Biochemist: Which surface of the target does the binder cover?

Structural biologist: A mostly helical face of a DUF5753 domain-containing protein from Actinomycetes, where hydrophobic side chains lie among glutamates. Every structure and binding outcome here comes from prediction, not measurement.

Biochemist: The target reads: MENFPPNIAMISRIERAMANGRELTTGERNFLVHELTEIREVEGGMPQELAHQVAGRTHPVFQNYDPQVILEFPEHFNANWRKAWGIL

The starting binder, an 89-residue minibinder, reads: MKKKRTKKDLEEYIDLFERYLKKVLKEAKKASAKEKKELIARAKQKQRIALIIGKILFKDNPKLLKEFKKEFKKAVKEFKKEIKKILKQ

Modelled complex:
Amino acid sequence: MENFPPNIAMISRIERAMANGRELTTGERNFLVHELTEIREVEGGMPQELAHQVAGRTHPVFQNYDPQVILEFPEHFNANWRKAWGIL
Amino acid sequence: MKKKRTKKDLEEYIDLFERYLKKVLKEAKKASAKEKKELIARAKQKQRIALIIGKILFKDNPKLLKEFKKEFKKAVKEFKKEIKKILKQ
């Protein structure tokens, strides 16, 4: 996802958590593993779009965001996303 | 048991990240202007993520953490210089 605001929000949340000594949430950890998987696949020669799809098979995108970020960006998270996380 | 990180782990992680950046540059050189911007924007997000991950990997060894930050900054600095050249094309 290029300039995707929810990803920027997740990055900022994780940066603040580390600066403040907060433990990362499950969503934050899944986000990092998903992104590292993409980096490894692209380095191995996989085109970026395919690397994104492969990373999604092991660390699905639905699990990469905390509910608070999902609520902040309703334009990026439709009802199916919110239902999957058990929020309105 | 927690895995203890070594100097070799630092070298391997920096090598991974540098090779990733080289792949992005290679793709950006042959991409359209729009694709160049998209590749670079994605790489900048990956840089923030890679910094986060490296800080986590080496947080329990202050000497390795300091060296990681130094080597990571060097890798990013070189990438930015190459990107400026590509974007002026």

Each design makes swaps in the parent, the best binder so far. What does K55F do?

Structural biologist: Predicted binding is essentially unchanged. On the binder's second helix, lysine and phenylalanine both lie against target M18, so the aromatic ring seems to add little. The parent stays.

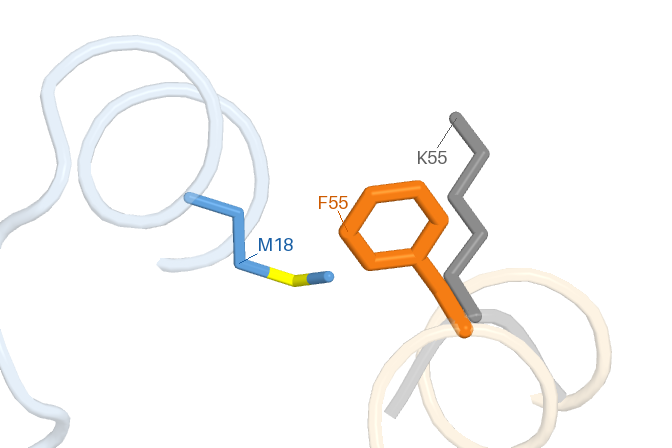
K55F beside target M18, with the old side chain gray, the new one orange and target residues blue. Dashes in these pictures mark polar contacts in a single prediction; the discussion ignores those that don't recur across predictions.

Biochemist: What about L16T+R19E+K46D+R48N?

Structural biologist: It is predicted to bind far worse, and no reliable pose emerges. In the parent, binder R19 forms a salt bridge with target E43, K46 with target E35 and E38, and R48 with target E15. Removing these positive charges and adding acids probably repels the glutamates, although binder L16, which touches target R40 and E43, changes too.

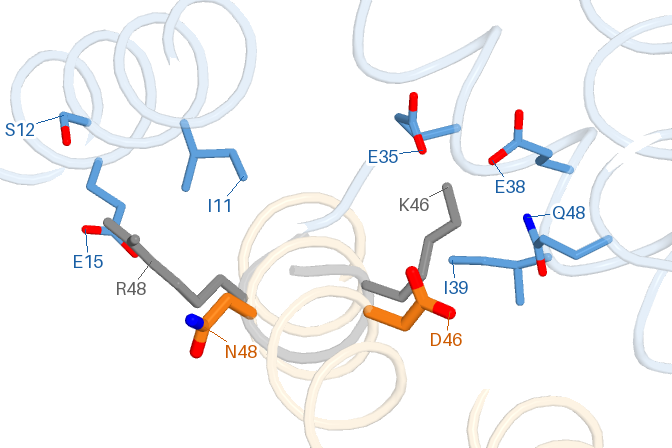
K46D and R48N, with target E15, E35 and E38.

Biochemist: And K23Y+Q45M+R48L+I53V?

Structural biologist: This set is expected to hurt, and its placement is uncertain. Methionine's side chain cannot replace binder Q45's hydrogen bond to the target E2 backbone, leucine cannot form a salt bridge with target E15, and valine has less reach toward target L32 and L36. Any of these could contribute, as could the tyrosine near target E43.

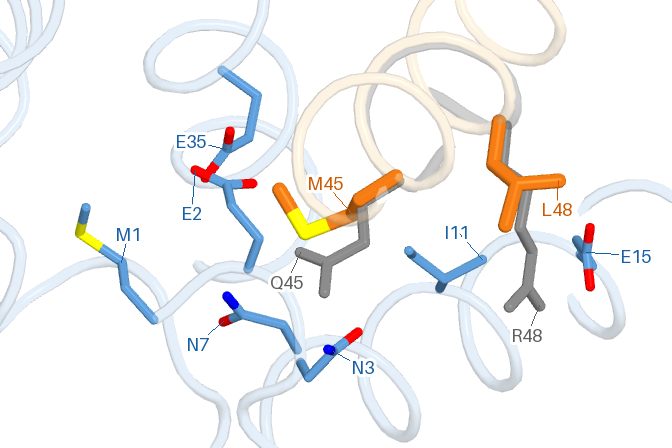
Q45M and R48L, with target E2, I11 and E15.

Biochemist: How does I52M fare?

Structural biologist: It is predicted to impair binding. Binder I52 nestles among target I14, E15, M18 and L32, whereas methionine gains target I11 but loses L32. That suggests the compact, branched isoleucine fits this patch better than a flexible chain.

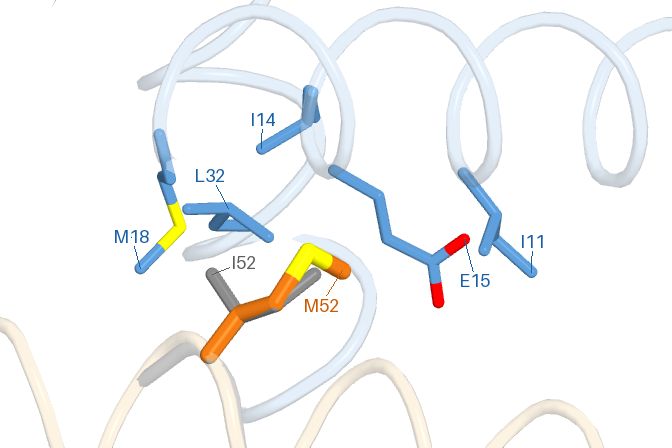
I52M among target I11, I14, M18 and L32, with the old binder overlaid on the new pose.

Biochemist: What happens with K23H+R48F+I52Y?

Structural biologist: Much worse binding is predicted, with no dependable pose. Tyrosine may crowd the patch around target I14 and L32, while phenylalanine gives up the charge pairing with target E15. Histidine's effect near target E43 cannot be separated from theirs.

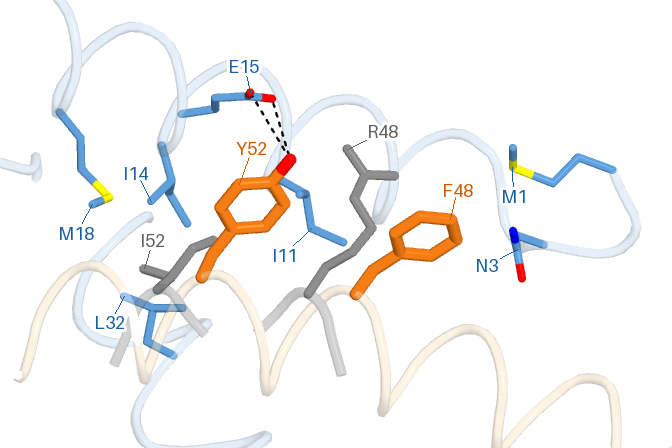
I52Y and R48F, with target I14, E15, M18 and L32.

Biochemist: And with R19K+Q45S+R48G+I49N?

Structural biologist: These swaps are expected to hurt badly, and the binder finds no clear position. Binder I49 normally rests on target I11, F31 and E35, a largely nonpolar setting that probably suits asparagine poorly. Glycine also removes the salt bridge to target E15 and may loosen the helix.

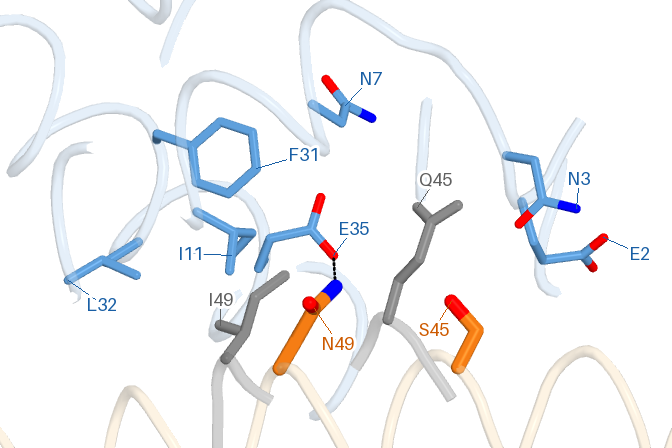
I49N and Q45S, with target E2, I11, F31 and E35.

Biochemist: What does L39I do?

Structural biologist: It is predicted to improve binding, so this design becomes the parent. Neither side chain touches the target consistently, and binder K46 stops packing against target E38 while keeping its salt bridges. The contacts do not explain the gain.

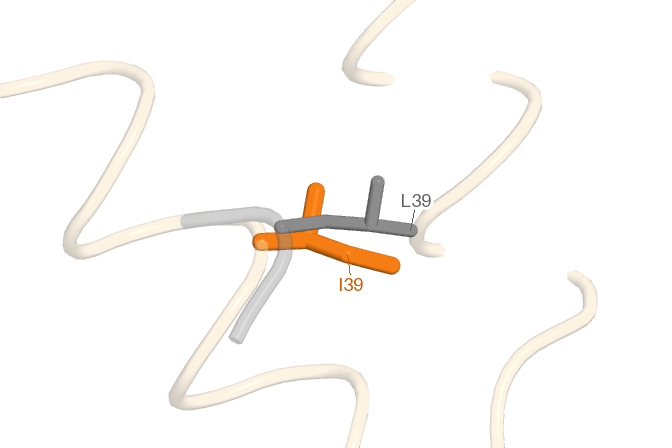
L39I, with no target residue near enough to draw.

Biochemist: How about L16Y+R19H+E38H+I52R?

Structural biologist: The design is predicted to bind far worse, without a trustworthy pose. Arginine brings a long, charged side chain to the patch formed by target I14, M18 and L32, a likely mismatch. Histidine at binder position 19 is also a poor substitute for arginine opposite target E43.

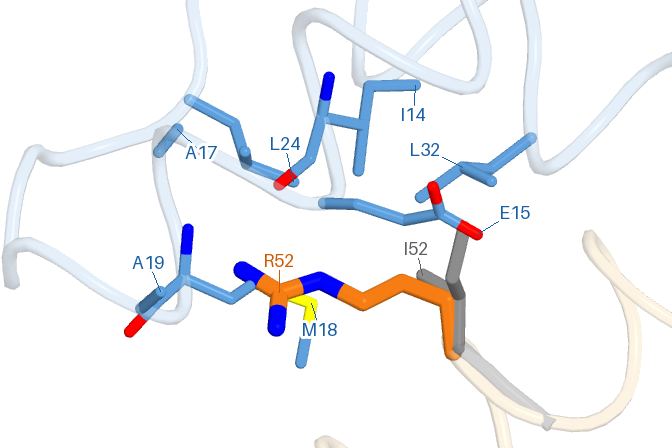
I52R near target I14, M18 and L32, with the variant overlaid on the earlier design's pose.

Biochemist: What comes of I49F+I52F+I56E?

Structural biologist: It is predicted to impair binding severely, leaving the arrangement unresolved. These isoleucines line one side of the binder's second helix. The rings may be too bulky around target F31 and L32, and glutamate puts a charge where binder I56 lay on target M18.

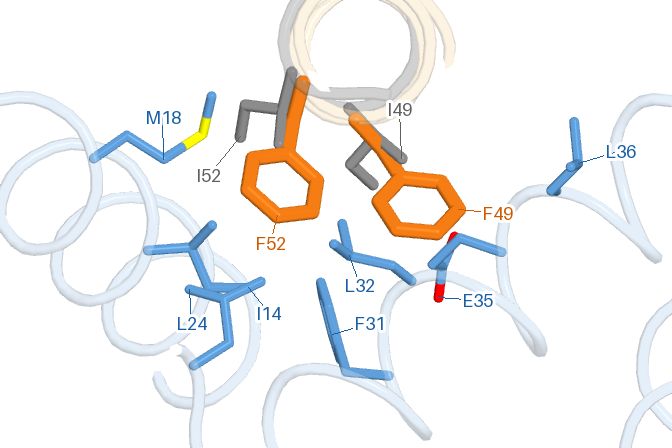
I52F and I49F near target M18, F31 and L32, with the variant overlaid on the earlier design's pose.

Biochemist: And L16Q+Y20Q+E38I+K46F?

Structural biologist: A large loss of binding is expected, again with no convincing pose. Glutamines replace the first-helix side chains that cover target I39, R40, V42 and E43, presumably weakening that packing. Phenylalanine also cannot pair with target E35 and E38 as binder K46 does.

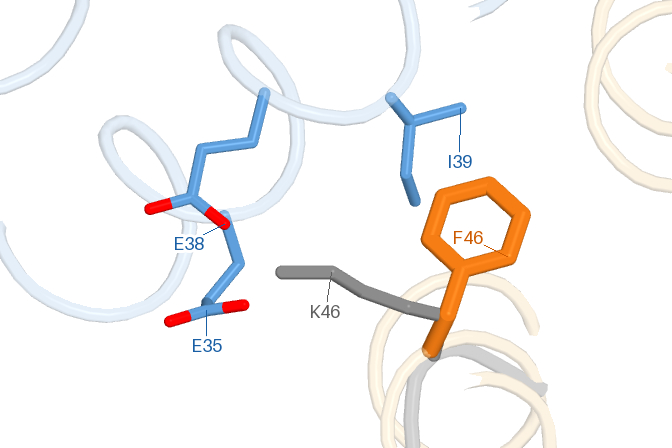
K46F near target E35, E38 and I39, with the variant overlaid on the earlier design's pose.

Biochemist: What about I49V?

Structural biologist: It is expected neither to help nor to hurt, and the parent is kept. Valine still meets target I11 and E35 but no longer reaches F31, so that contact appears dispensable.

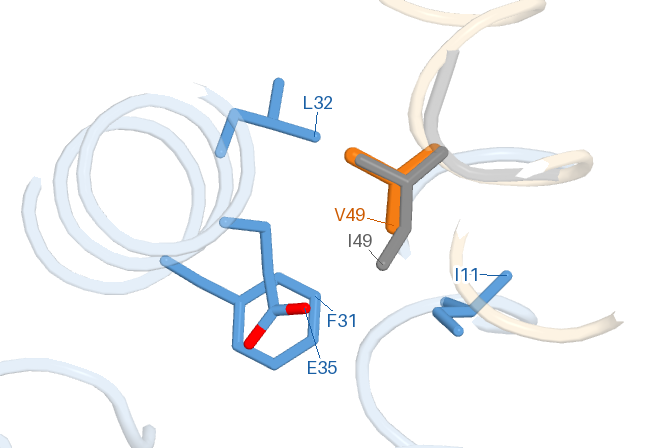
I49V, with target I11, F31 and E35.

Biochemist: How does L16F+Y20L+I52N do?

Structural biologist: Predicted binding falls sharply, and the pose is unreliable. Asparagine probably cannot replace isoleucine's hydrophobic packing on target I14, M18 and L32. The reshaped first-helix side chains near target I39 and R40 may share the blame.

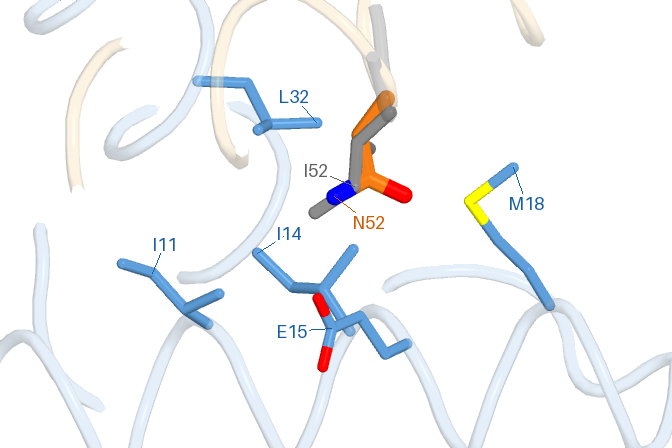
I52N near target I14, M18 and L32, with the variant overlaid on the earlier design's pose.

Biochemist: What happens with D15G+E27Q+Q45S+I49V?

Structural biologist: This design is predicted to bind better and takes over as the parent. Binder Q27 donates a hydrogen bond to the backbone of target M46, in a loop that the glutamate did not steadily touch. Binder S45 gives up hydrogen bonds to target E2 and N3 and only grazes I8 and I11. Binder V49 keeps target I11 and E35, and binder G15 has no lasting contact.

Elsewhere, binder K46 packs against target E35 and E38, and the backbone of binder I39 bonds to target Q48. Since I49V alone is neutral, the gain probably involves the other swaps, with the new loop bond a plausible contributor.

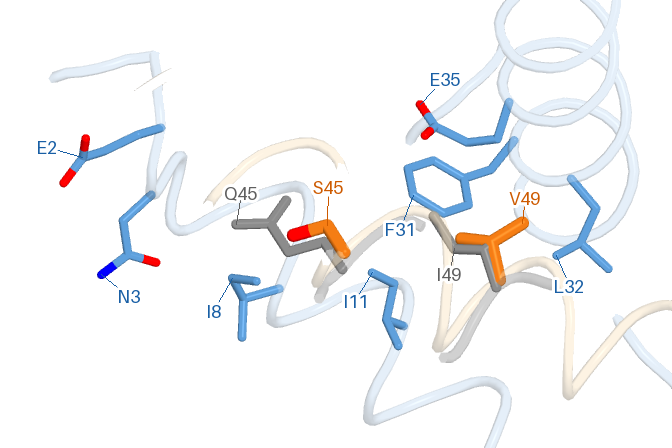
I49V and Q45S, with target E2, N3, I8, I11 and E35.

Biochemist: And with A41S+R42N+K46T+I56V?

Structural biologist: Together they are predicted to impair binding. Binder S41 and N42 form hydrogen bonds with target N3, binder T46 bonds to the target M1 backbone, and binder V56 still touches target M18. But the salt bridges to target E35 and E38 disappear, along with contacts to target Q48. Bonds to the target's N-terminus apparently do not make up for that.

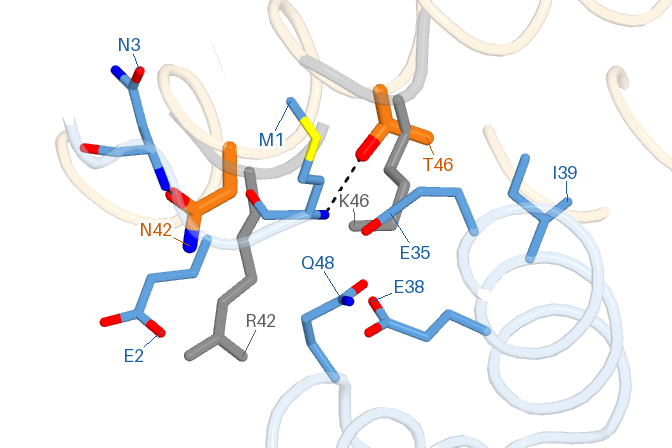
R42N and K46T, with target M1, N3, E35, E38 and Q48.

Biochemist: What does K23Q+R42D+K55R do?

Structural biologist: It is expected to help, and the swaps carry into a new parent. Binder Q23 keeps target V42 and E43 and adds G45, though lysine's hydrogen bond to the E43 backbone goes. Binder R55 stays on target M18. Binder D42 keeps target Q48, loses M1 and E49, and sits near the like charge of target E38. The bond from the binder I39 backbone to target Q48 also goes, so the contacts give no clear reason for the gain.

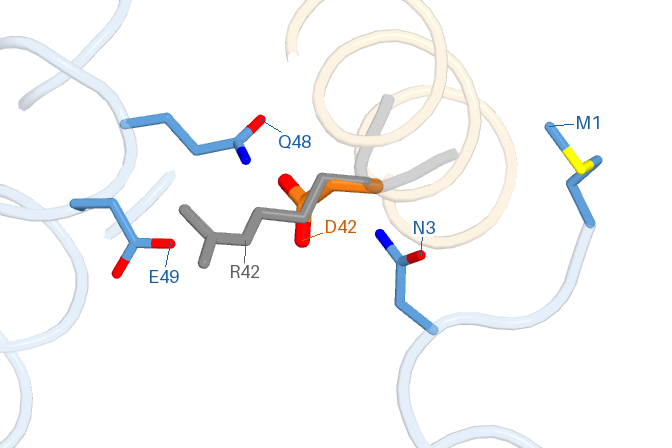
R42D, with target M1, N3, Q48 and E49.

Biochemist: How about Y13F+Y20V+I39Q?

Structural biologist: The design is predicted to bind much worse, even though binder Q39 gains hydrogen bonds to target Q48. Binder V20 still touches target I39, V42 and E43, but offers far less surface than tyrosine. Binder F13 loses tyrosine's light touch on target L36, binder I53 leaves target L32, and binder Q27 loses its bond to the target Q48 backbone. Poorer packing may be the cause, but no swap is isolated.

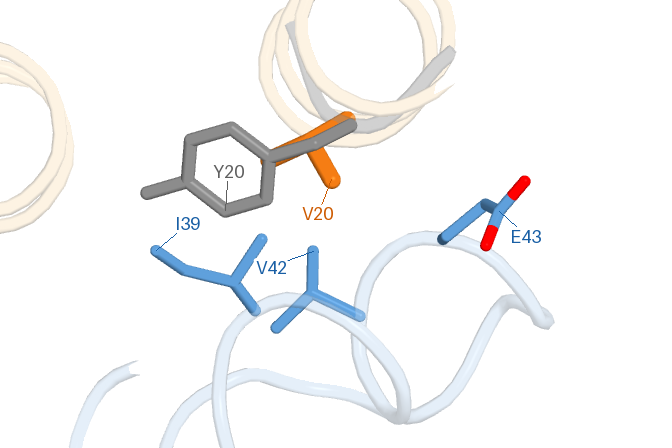
Y20V, with target I39, V42 and E43.

Biochemist: And K37R+E38D+I40A?

Structural biologist: No real change in binding is predicted, so the parent stands. Binder positions 37 and 40 make no sustained target contact before or after. Binder E38 only brushes target N3 and Q48, while aspartate lies against the like-charged target E2, apparently at little cost.

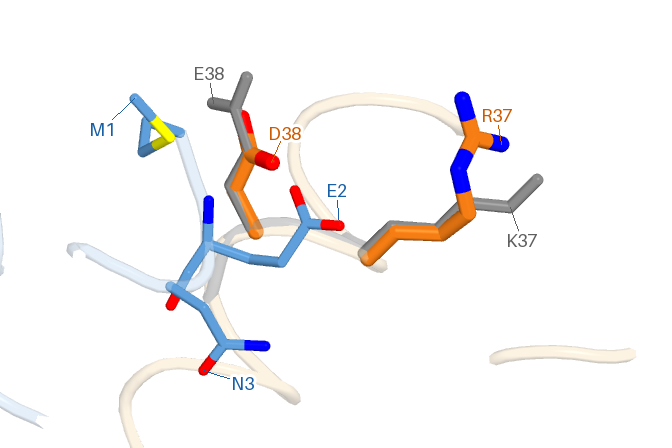
E38D and K37R, with target M1, E2 and N3.

Biochemist: Which design is best overall?

Structural biologist: The one carrying D15G+K23Q+E27Q+L39I+R42D+Q45S+I49V+K55R. It is predicted to bind far better than the starting binder, with a confidently modelled interface.

Its sequence is: MKKKRTKKDLEEYIGLFERYLKQVLKQAKKASAKEKKEIIADAKSKQRVALIIGRILFKDNPKLLKEFKKEFKKAVKEFKKEIKKILKQ

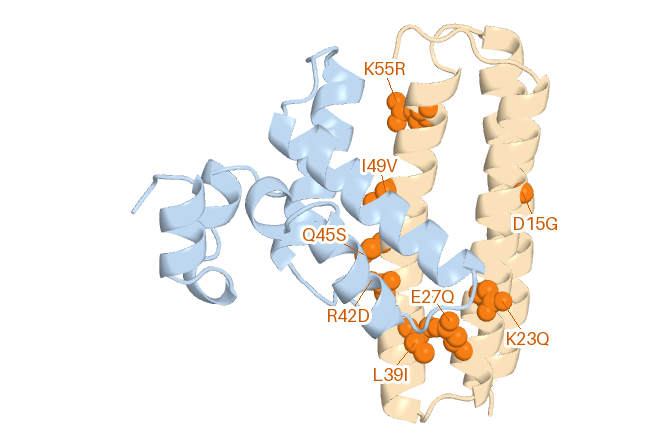
The final complex, with the target pale blue, the binder pale orange and side chains that differ from the start as orange spheres.

Biochemist: So what does this target want from a binder?

Structural biologist: The predictions favor branched hydrophobic side chains along the binder's second helix: isoleucine or valine at 49 against target I11, and isoleucines at 52, 53 and 56 over target I14, M18, L32 and L36. Position 52 looks particularly demanding, as even methionine is predicted to hurt, whereas 55 accepts quite different side chains.

Around that core, they favor binder R19, K46 and R48 facing the target's E43, E35 and E38, and E15, respectively. On the binder's first helix, they favor L16 on target R40, the broad Y20 ring over target I39 and V42, and glutamines at 23 and 27 toward the target's G45 and M46 loop. Most of this evidence comes from combined swaps, so individual roles are inferred.

They argue against bulky or polar side chains at binder positions 49 and 52, against shrinking binder Y20, and against trading the salt bridges to the target's helical glutamates for hydrogen bonds at the edge of the site.